# A nanobody against an actinomycete monooxygenase

## The starting interface

The starting design is a 124-residue nanobody (VHH) that rests all three of its binding loops, the CDRs, against an antibiotic biosynthesis monooxygenase from Actinomycetes. The structures here are modeled, and every binding effect is a prediction drawn from them rather than a measurement.

Target sequence: MRVMIWYSVKPELVDQSVELLDAVYKDLEESRPDGLTYETFQLDGTASFVALIETEGDPVAAPHHRLASFQRYRAALNAICTQPPQVAYVNEVGVYRSVPA

Starting nanobody: QVQLQESGGGLVQPGGSLRLSCAASGFTSIGLLMSWVRQAPEKGLEWVSTINLYFDRIYYKDSVKGRFTVSRDNAKNTLYLQMNSLKPEDAAQYYCARASTFDPATGYPAIALRGQGTQVTVSS

Predicted starting complex, target first:
């Protein structure tokens, strides 16, 4: 299953939000949970972020939710977001990848 | 197949309390976005509350804030709605729903799946 997540933070707190995320990705590199793809993007030149998460099961049970670093990140978003964070379940309608001939 | 099951409805006097349950089964997990919606006779569906489990946030319709509380039991894959200080206006068929999206600014979920509902009746 896939979800898309998006939010914006206070412009002066962008670096703090990225530092919190860095801790999450460091913990993921250490624990290496199976069945998770978790990509986070900053919209260039903005304080806005988009994440794409794919899990084998429902994302509510995804292994990164149990990380203390993720819980700190999620708790901090409550105070630093300029708009309420949103999530949507998404479906893939197309993909293209170039491959060697 | 029924994948969400509401229970705990009944008849109460004004000012009374009820606790509704929503159990998910099979491949239907509780989901990241769960809503309570209700429908009174000859009325459309009305949004009551939404929980966003990714961001651990709960939103309520203004008319139920302070009276209704959403909670969950992850071990039982169950969502609860505690309803206190019930008013005649709260009488409705209550549904739990798994939402595909929810906009906190408008308070309107895009419902992907709901249960059969449980009836709440408030009468003097």
């Amino acid at each position: 299953m896939r979800v898309m997540i998006w939010y914006s933070v206070k412009p002066e707190l962008v670096d703090q939000s990225v530092e919190l995320l860095d801790a999450v990705y460091k913990d993921l590199e250490e624990s290496r949970p199976d069945g998770l793809t978790y990509e986070t993007f900053q919209l260039d030149g903005t304080a806005s972020f988009v994440a794409l998460i794919e899990t084998e099961g429902d994302p509510v049970a995804a292994p990164h939710h149990r990380l203390a670093s993720f819980q700190r990140y999620r708790a901090a978003l409550n105070a630093i977001c300029t708009q309420p964070p949103q999530v949507a379940y998404v479906n893939e309608v197309g993909v293209y990848r170039s491959v060697p001939a | 197949q029924v994948q969400l099951q509401e229970s705990g409805g009944g008849l109460v006097q004004p000012g009374g309390s009820l606790r509704l349950s929503c159990a998910a089964s099979g491949f239907t997990s509780i989901g990241l976005l769960m809503s309570w919606v209700r429908q009174a006779p000859e009325k459309g569906l009305e949004w009551v509350s939404t929980i966003n489990l990714y961001f651990d946030r709960i939103y309520y319709k203004d008319s139920v804030k302070g009276r209704f509380t959403v909670s969950r039991d992850n071990a039982k894959n169950t969502l609860y709605l505690q309803m206190n200080s019930l008013k005649p206006e709260d009488a409705a068929q209550y549904y739990c729903a798994r939402a595909s999206t929810f906009d906190p600014a408008t308070g309107y979920p895009a419902i992907a799946l709901r249960g059969q509902g449980t009836q709440v009746t408030v009468s003097s």

Numbering is sequential along each chain, with no antibody scheme, and residues belong to the nanobody unless marked as the target's.

In CDR1, Ser29 hydrogen-bonds to target Asp58, Leu32 lies against target Val3, Pro59, Val60 and Tyr89, and Leu33 meets target Val87. CDR2 sets Tyr54 and Phe55 on a largely hydrophobic surface around target Ile5, while Arg57 hydrogen-bonds to target Asn78. In CDR3, Arg98 forms a salt bridge with target Asp58, Ser100 pairs backbone to backbone with target Tyr89, and Pro104 rests on target Pro84 and Gln86.

Each variant is made from, and compared with, the best design so far, called the incumbent.

## CDR2 and the flanking loops

Q: Is the Phe55Trp/Ser100Leu variant predicted to bind the target less well than the incumbent?

A: Yes, weaker binding is predicted. Phe55 fits against target Ile5, Leu77 and Pro85, and Ser100 lies beside target Tyr89. Both replacements add bulk and may crowd these sites, but the variant cannot be placed reliably, so its contacts are unknown.

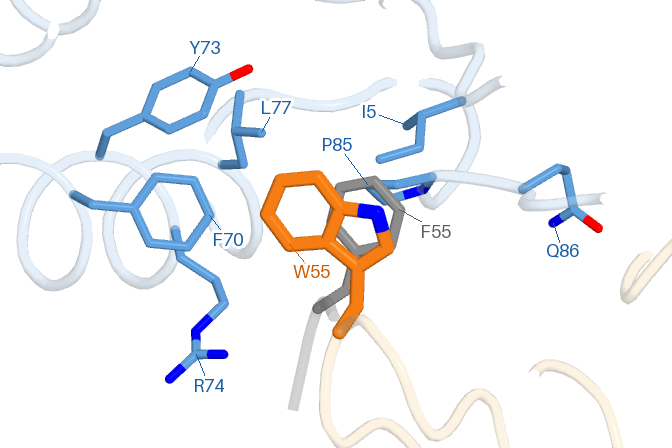
Phe55Trp is shown with the old side chain gray, the new one orange, and target residues, including Ile5, Leu77 and Pro85, blue. Throughout, dashed lines are the polar contacts of just the one model drawn; a bond that most other predictions lack is treated as absent in the text.

Q: Is the Ile30Thr/Gly31Asp variant predicted to outperform the incumbent at binding?

A: No, it is predicted to underperform. Both original residues only graze the target, and the variant's position is uncertain. An aspartate near target Asp58 could be repelled, or the loop may miss glycine's flexibility.

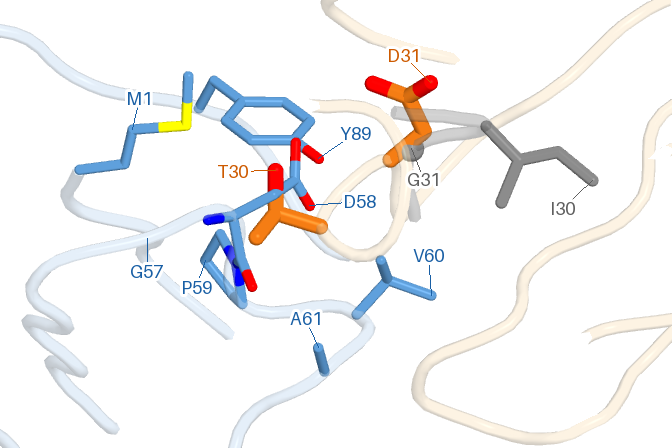
Ile30Thr and Gly31Asp are overlaid on the earlier pose near target Asp58, Val60 and Tyr89.

Q: What is the predicted binding consequence of Arg57Thr/Ala99Val?

A: None. Thr57 gives up arginine's hydrogen bonds to target Asn78, and Val99, like alanine, just brushes target Tyr89. Those bonds seem dispensable, unless the two replacements offset each other. Neither is kept.

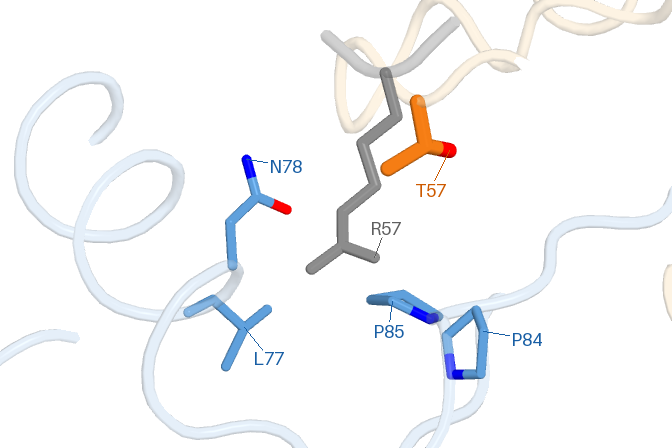
Arg57Thr appears beside target Leu77, Asn78, Pro84 and Pro85.

Q: Would weaker binding be expected from Gly31Ser/Leu33Val/Phe55Ser/Phe102Thr?

A: Yes, much weaker binding is expected. No dependable pose emerges. Removing the Phe55 ring from target Ile5 and Leu77 is a plausible cost, as is shortening Leu33 beside target Val87, but the four effects cannot be separated.

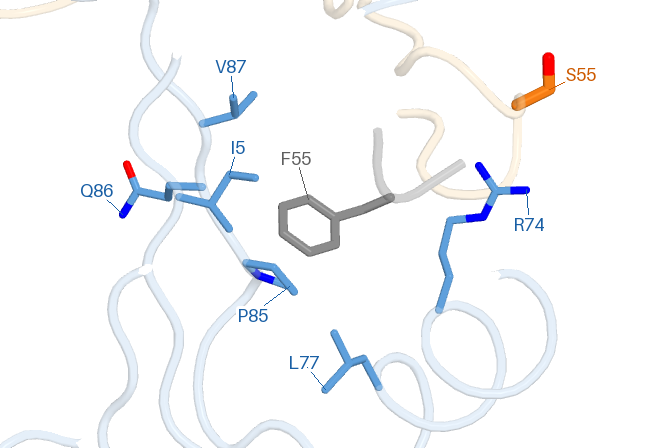
Phe55Ser is overlaid on the earlier pose among target Ile5, Leu77 and Pro85.

Q: Is Ser29Phe/Arg57Ala/Asp103Asn/Thr106Gly expected to bind better than the incumbent?

A: No, it is expected to underperform. The side chains that hydrogen-bond to target Asp58 and Asn78 both go, whereas Asp103 and Thr106 have little contact to lose. Without a trustworthy model of this complex, the cause stays open.

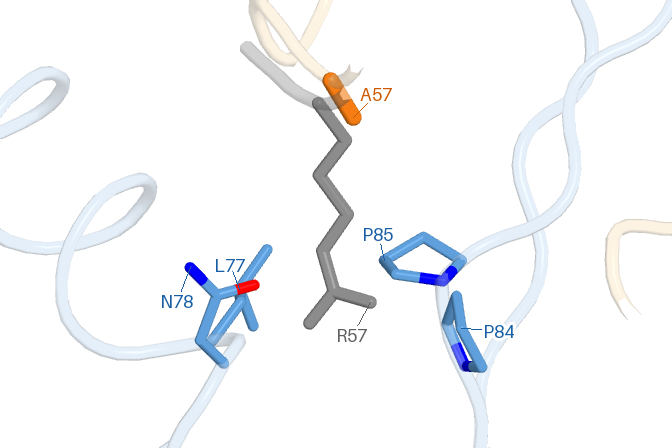
Arg57Ala is drawn with target Asn78 and its neighbors.

Q: What verdict describes the predicted binding consequence of Asn52Asp/Arg98Gly?

A: Decline. The predicted drop is large, and the pose is unresolved. Asn52 only skims target Pro85 and Val87, while Arg98 supplies the salt bridge to target Asp58. Glycine cannot make that bridge and may also loosen CDR3, though neither replacement is tested alone.

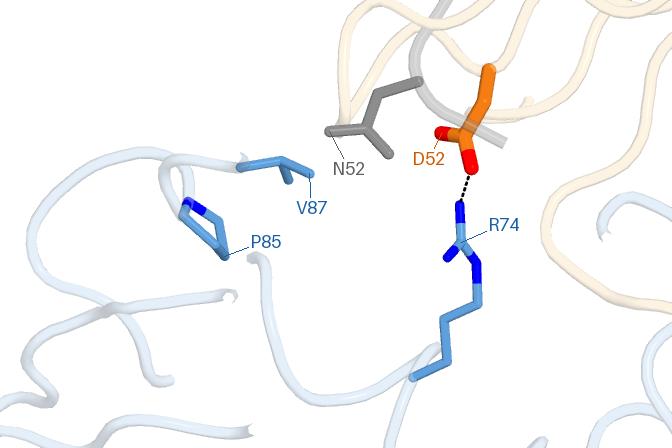
Asn52Asp is shown near target Arg74, Pro85 and Val87.

Q: Would Tyr54Lys/Arg98Phe be expected to bind less well than the incumbent?

A: Yes, far weaker binding is predicted. Tyr54 nestles among target Ile5, Ile53, His65 and Phe70, where a charged lysine is probably a poor fit. Phenylalanine also lacks the charge that pairs Arg98 with target Asp58. The new contacts cannot be modeled with confidence.

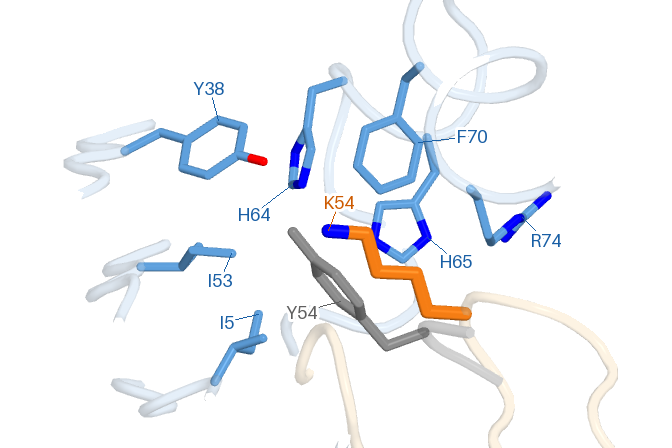
Tyr54Lys is overlaid on the earlier pose among target Ile5, Ile53, His65 and Phe70.

## CDR3 along the target strand

Q: Is Arg57Ala/Pro104Ile predicted to outperform the incumbent at binding?

A: No, it is predicted to underperform. Alanine cannot keep arginine's bonds to target Asn78, and isoleucine replaces a rigid ring lying on target Pro84 and Gln86. The earlier tolerance of Thr57 casts some suspicion on Ile104, but there is no reliable pose to check.

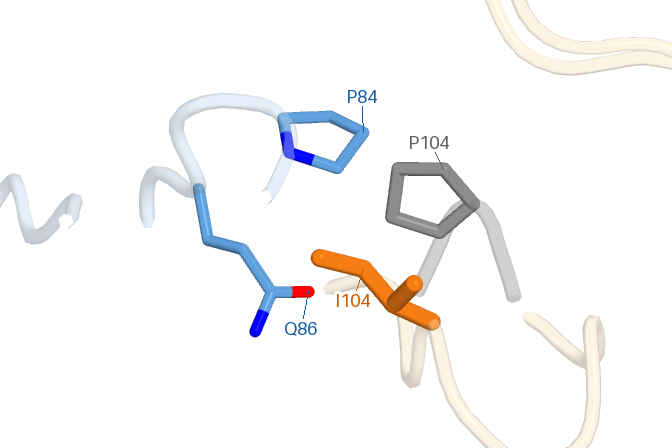
Pro104Ile appears beside target Pro84 and Gln86.

Q: What does Leu53Tyr/Arg98Asn/Ser100Gly/Pro104Arg mean for predicted binding?

A: Decline. The computed loss is steep, and the variant finds no convincing placement. All four original residues engage the target, at its Val60, Asp58, Tyr89 and Pro84 respectively, so several disruptions may add up.

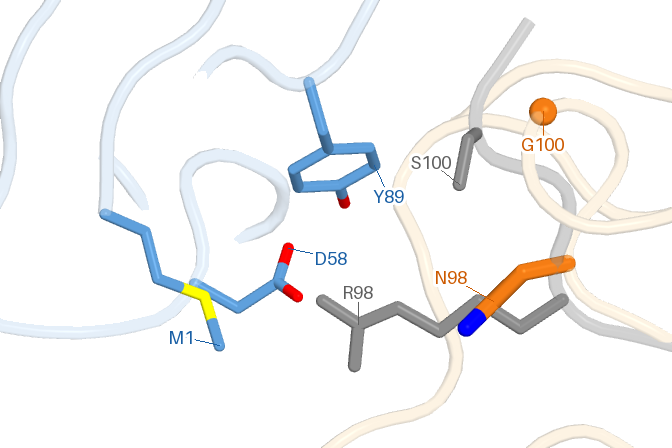
Ser100Gly and Arg98Asn are overlaid on the earlier pose near target Met1, Asp58 and Tyr89.

## The hydrophobic patch and its rim

Q: Is weaker binding predicted for Gly31Tyr/Phe55Asp/Arg98Trp/Asp103Thr?

A: Yes, much weaker binding is predicted. The new arrangement is unclear, but in the old one Asp55 would face target Ile5 and Leu77, a costly place to bury charge. Losing the Arg98 salt bridge and enlarging Gly31 may also contribute.

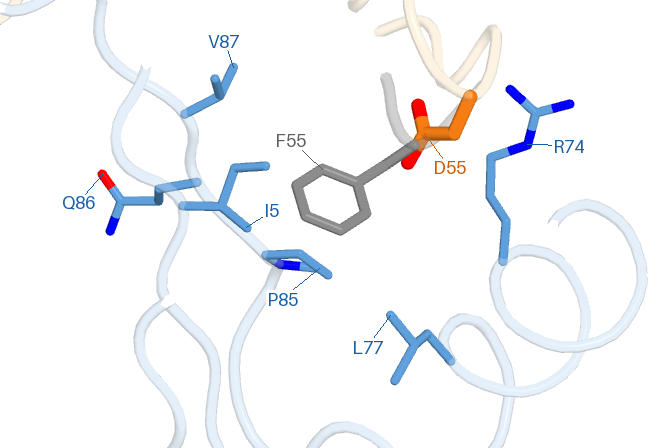
Phe55Asp is overlaid on the earlier pose beside target Ile5, Leu77 and Pro85.

Q: Is Leu33Val/Tyr54Ser expected to outperform the incumbent at binding?

A: No, it is expected to underperform badly. Both side chains shrink, one beside target Val87 and the other beside target Ile5 and Phe70. Lost hydrophobic packing is a reasonable inference, although no firm pose confirms it.

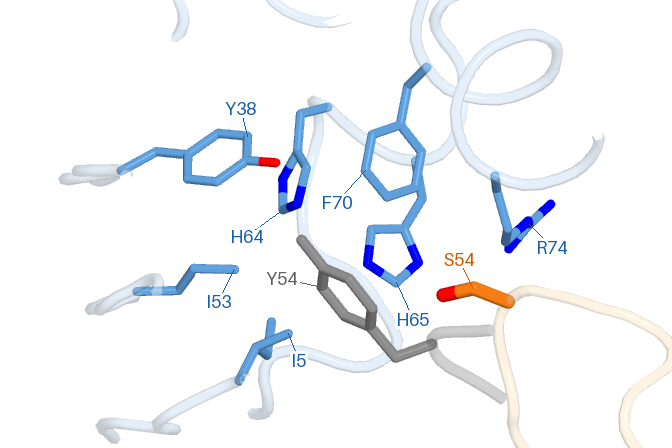
Tyr54Ser is overlaid on the earlier pose near target Ile5, His65 and Phe70.

Q: What verdict describes the predicted binding consequence of Asp56Trp/Arg98Thr?

A: Decline. Asp56 lies against target Arg74, and Arg98 pairs with target Asp58, so each replacement removes a charge facing its opposite. That may explain the result, but the variant's own contacts are uncertain.

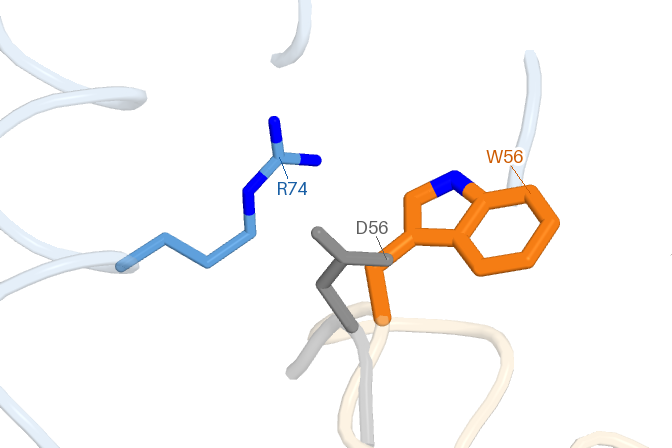
Asp56Trp is drawn with target Arg74.

Q: Would Asn52Asp/Ala99Val be expected to bind less well than the incumbent?

A: No; better binding is expected, and this variant becomes the incumbent. Asp52 still only skims target Pro85 and Val87, and Val99 brushes target Tyr89. Elsewhere, Arg57 gains packing against target Pro84, but the contacts do little to explain the gain. Each replacement has appeared with another partner without a net benefit, so context seems to matter.

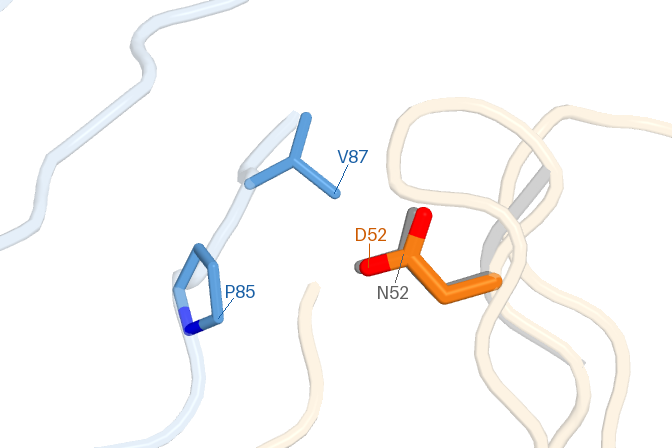
Asn52Asp appears next to target Pro85 and Val87.

Q: Is Gly31His/Phe55Leu predicted to outperform the new incumbent at binding?

A: No, it is predicted to underperform by a wide margin. The incumbent's Phe55 contacts target Ile5, Leu77, Pro85 and Gln86. Leucine is hydrophobic too, but may fill that space poorly, and histidine may crowd position 31. The variant lacks a credible pose to distinguish these ideas.

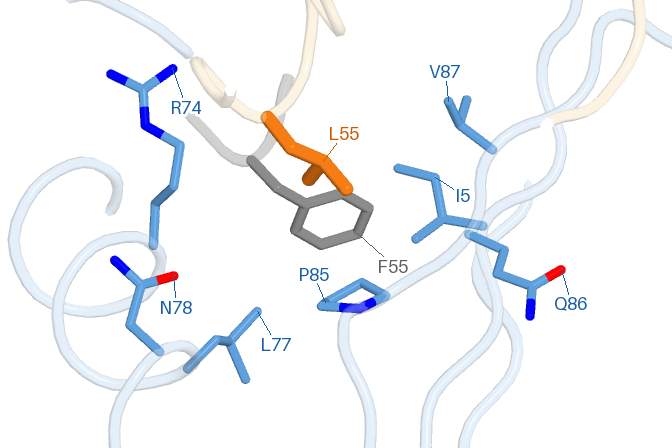
Phe55Leu is shown among target Ile5, Leu77, Pro85 and Gln86.

Q: What is the predicted binding consequence of Asp52Asn/Arg57Phe/Ser100Ala/Pro104Lys?

A: Improvement. All four replacements carry forward, and the nanobody shifts on the target. The restored Asn52 hydrogen-bonds to the backbone of target Pro85. Phe57 trades arginine's hydrogen bonds for packing against target Arg74, Leu77, Asn78 and Pro85, plausibly extending the hydrophobic contact around Phe55. Ala100 loses the backbone bond to target Tyr89, and Lys104 keeps contact with target Pro84.

Leu32 moves off target Pro59 onto target Val87 and Ala88, losing its own backbone bond to target Tyr89, while Tyr54 takes over from Leu53 at target Val60. With so much moving, no single replacement can take the credit.

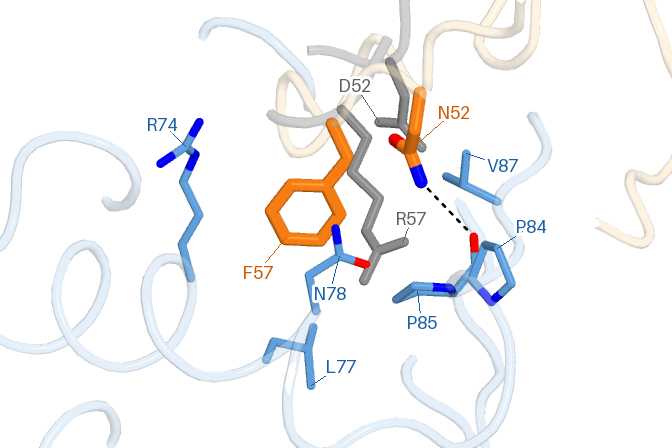
Arg57Phe and Asp52Asn are drawn with target Arg74, Leu77, Asn78 and Pro85.

## CDR3 and the edges of the interface

Q: Would weaker binding be expected from Leu32Phe/Arg98Ser?

A: Yes, weaker binding is expected. Phe32 keeps leucine's partners and adds target Pro59 and Val60, while Ser98 loses arginine's now faint contact with target Tyr89. Leu33 leaves target Val87 as Phe55 reaches it, and Tyr54 exchanges target Val60 and Phe70 for target Pro59. The larger ring may gain its contacts at its neighbors' expense, or the loop may miss Arg98.

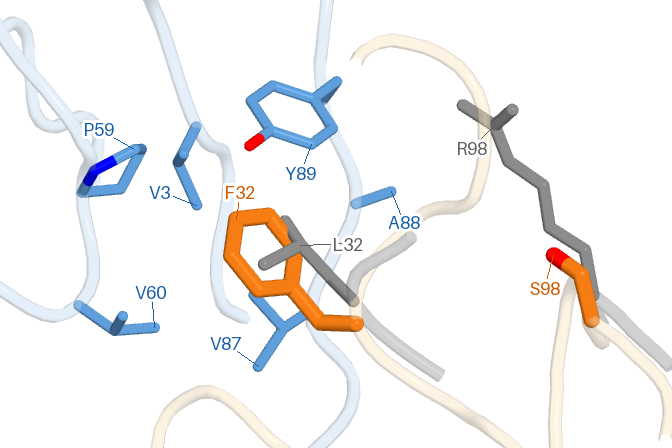
Leu32Phe and Arg98Ser appear with target Val3, Pro59, Val60 and Tyr89.

Q: Is Asp56Tyr/Arg98Tyr expected to outperform the incumbent at binding?

A: No, it is expected to underperform. Asp56 and Arg98 only graze target Arg74 and Tyr89 respectively, and neither tyrosine holds a lasting contact. Leu32 slips off target Ala88 and Tyr54 off target Val60, but these small changes offer no clear explanation.

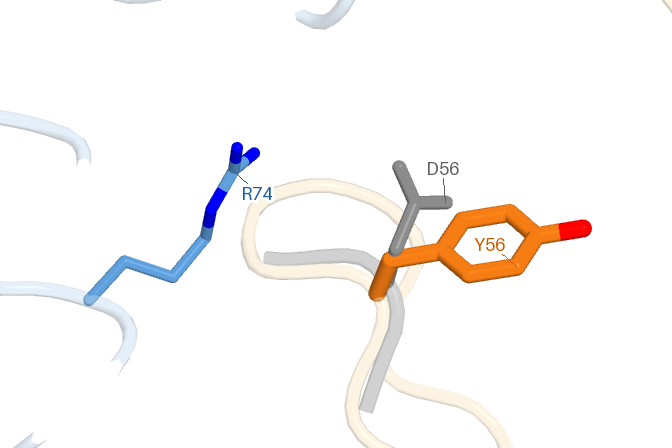
Asp56Tyr is shown near target Arg74.

Q: What verdict describes the predicted binding consequence of Arg98Tyr/Phe102Leu?

A: Decline. Leu102 keeps the backbone hydrogen bond to target Gln86 and leans on that residue, but positions 102 and 104 both let go of target Pro84. Tyr98 again fails to engage, and the contacts with target Ala88 and Val60 again disappear. Uncovering target Pro84, losing Arg98, or both could be responsible.

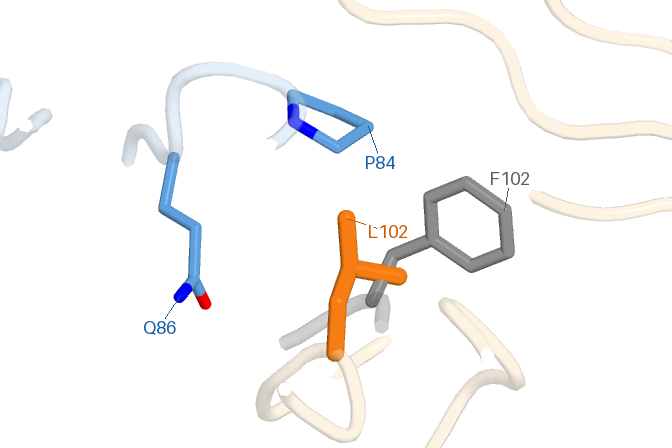
Phe102Leu appears beside target Pro84 and Gln86.

Q: Is Asp103Asn/Pro109Val predicted to bind less well than the incumbent?

A: No; better binding is predicted, and both replacements are kept. Asn103, like aspartate, merely brushes target Gln83, and position 109 has no lasting contact before or after. Nearby, Thr101 gains a hydrogen bond to target Gln86 and Phe102 settles against the same residue, suggesting an indirect effect on CDR3's shape. The contacts with target Ala88 and Val60 vanish here too, so their loss alone is unlikely to explain the preceding declines.

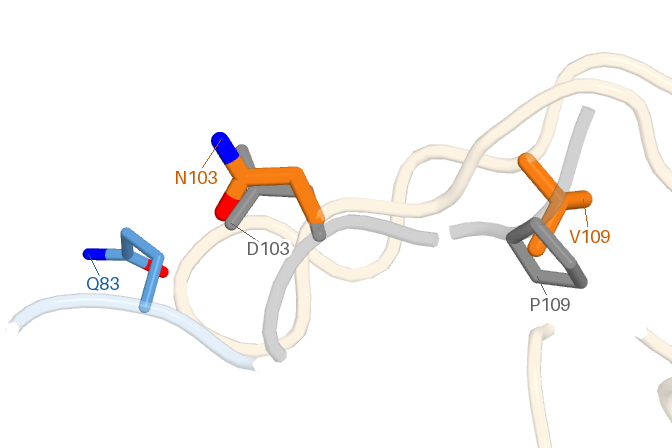
Asp103Asn and Pro109Val are drawn with target Gln83.

## The whole interface

This last incumbent is the best design overall. It carries Arg57Phe, Ala99Val, Ser100Ala, Asp103Asn, Pro104Lys and Pro109Val and is predicted to bind far better than the start, with moderate confidence in the modeled interface.

Final nanobody: QVQLQESGGGLVQPGGSLRLSCAASGFTSIGLLMSWVRQAPEKGLEWVSTINLYFDFIYYKDSVKGRFTVSRDNAKNTLYLQMNSLKPEDAAQYYCARVATFNKATGYVAIALRGQGTQVTVSS

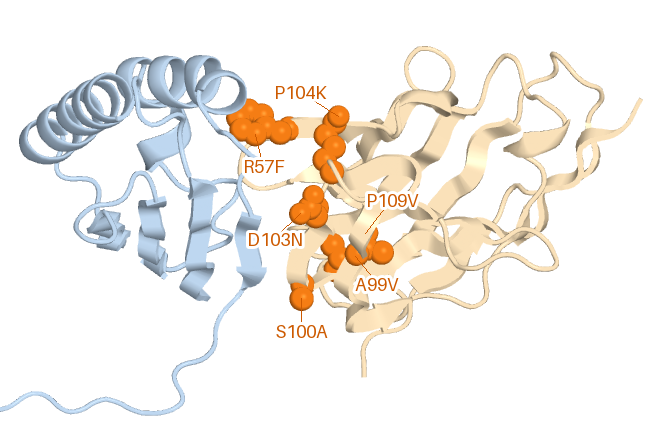
The final complex shows the target in pale blue and the nanobody in pale orange, with side chains that differ from the start as orange spheres.

The predictions favor an aromatic CDR2. Tyr54 covers target Ile5, His65 and Phe70 and hydrogen-bonds to target His64, Phe55 lies among target Ile5, Phe70, Tyr73 and Leu77, and Phe57 continues onto target Leu77, Asn78 and Pro85. Leucines at 32 and 33 cover the strand surface around target Val87.

Around this core, the favored design uses neutral hydrogen-bonding side chains: Asn52 to the backbone of target Pro85, Tyr59 to target Asn78, and Thr101 to target Gln86. The Phe102 ring and the long Lys104 side chain rest on target Pro84.

The predictions disfavor small or charged residues at 54 and 55, and even leucine and tryptophan at 55 appear only in losing variants. They also favor keeping Gly31 and Arg98, since every variant replacing either fares worse, even after the Arg98 salt bridge is gone. Because replacements always come in groups, each of these preferences remains an inference.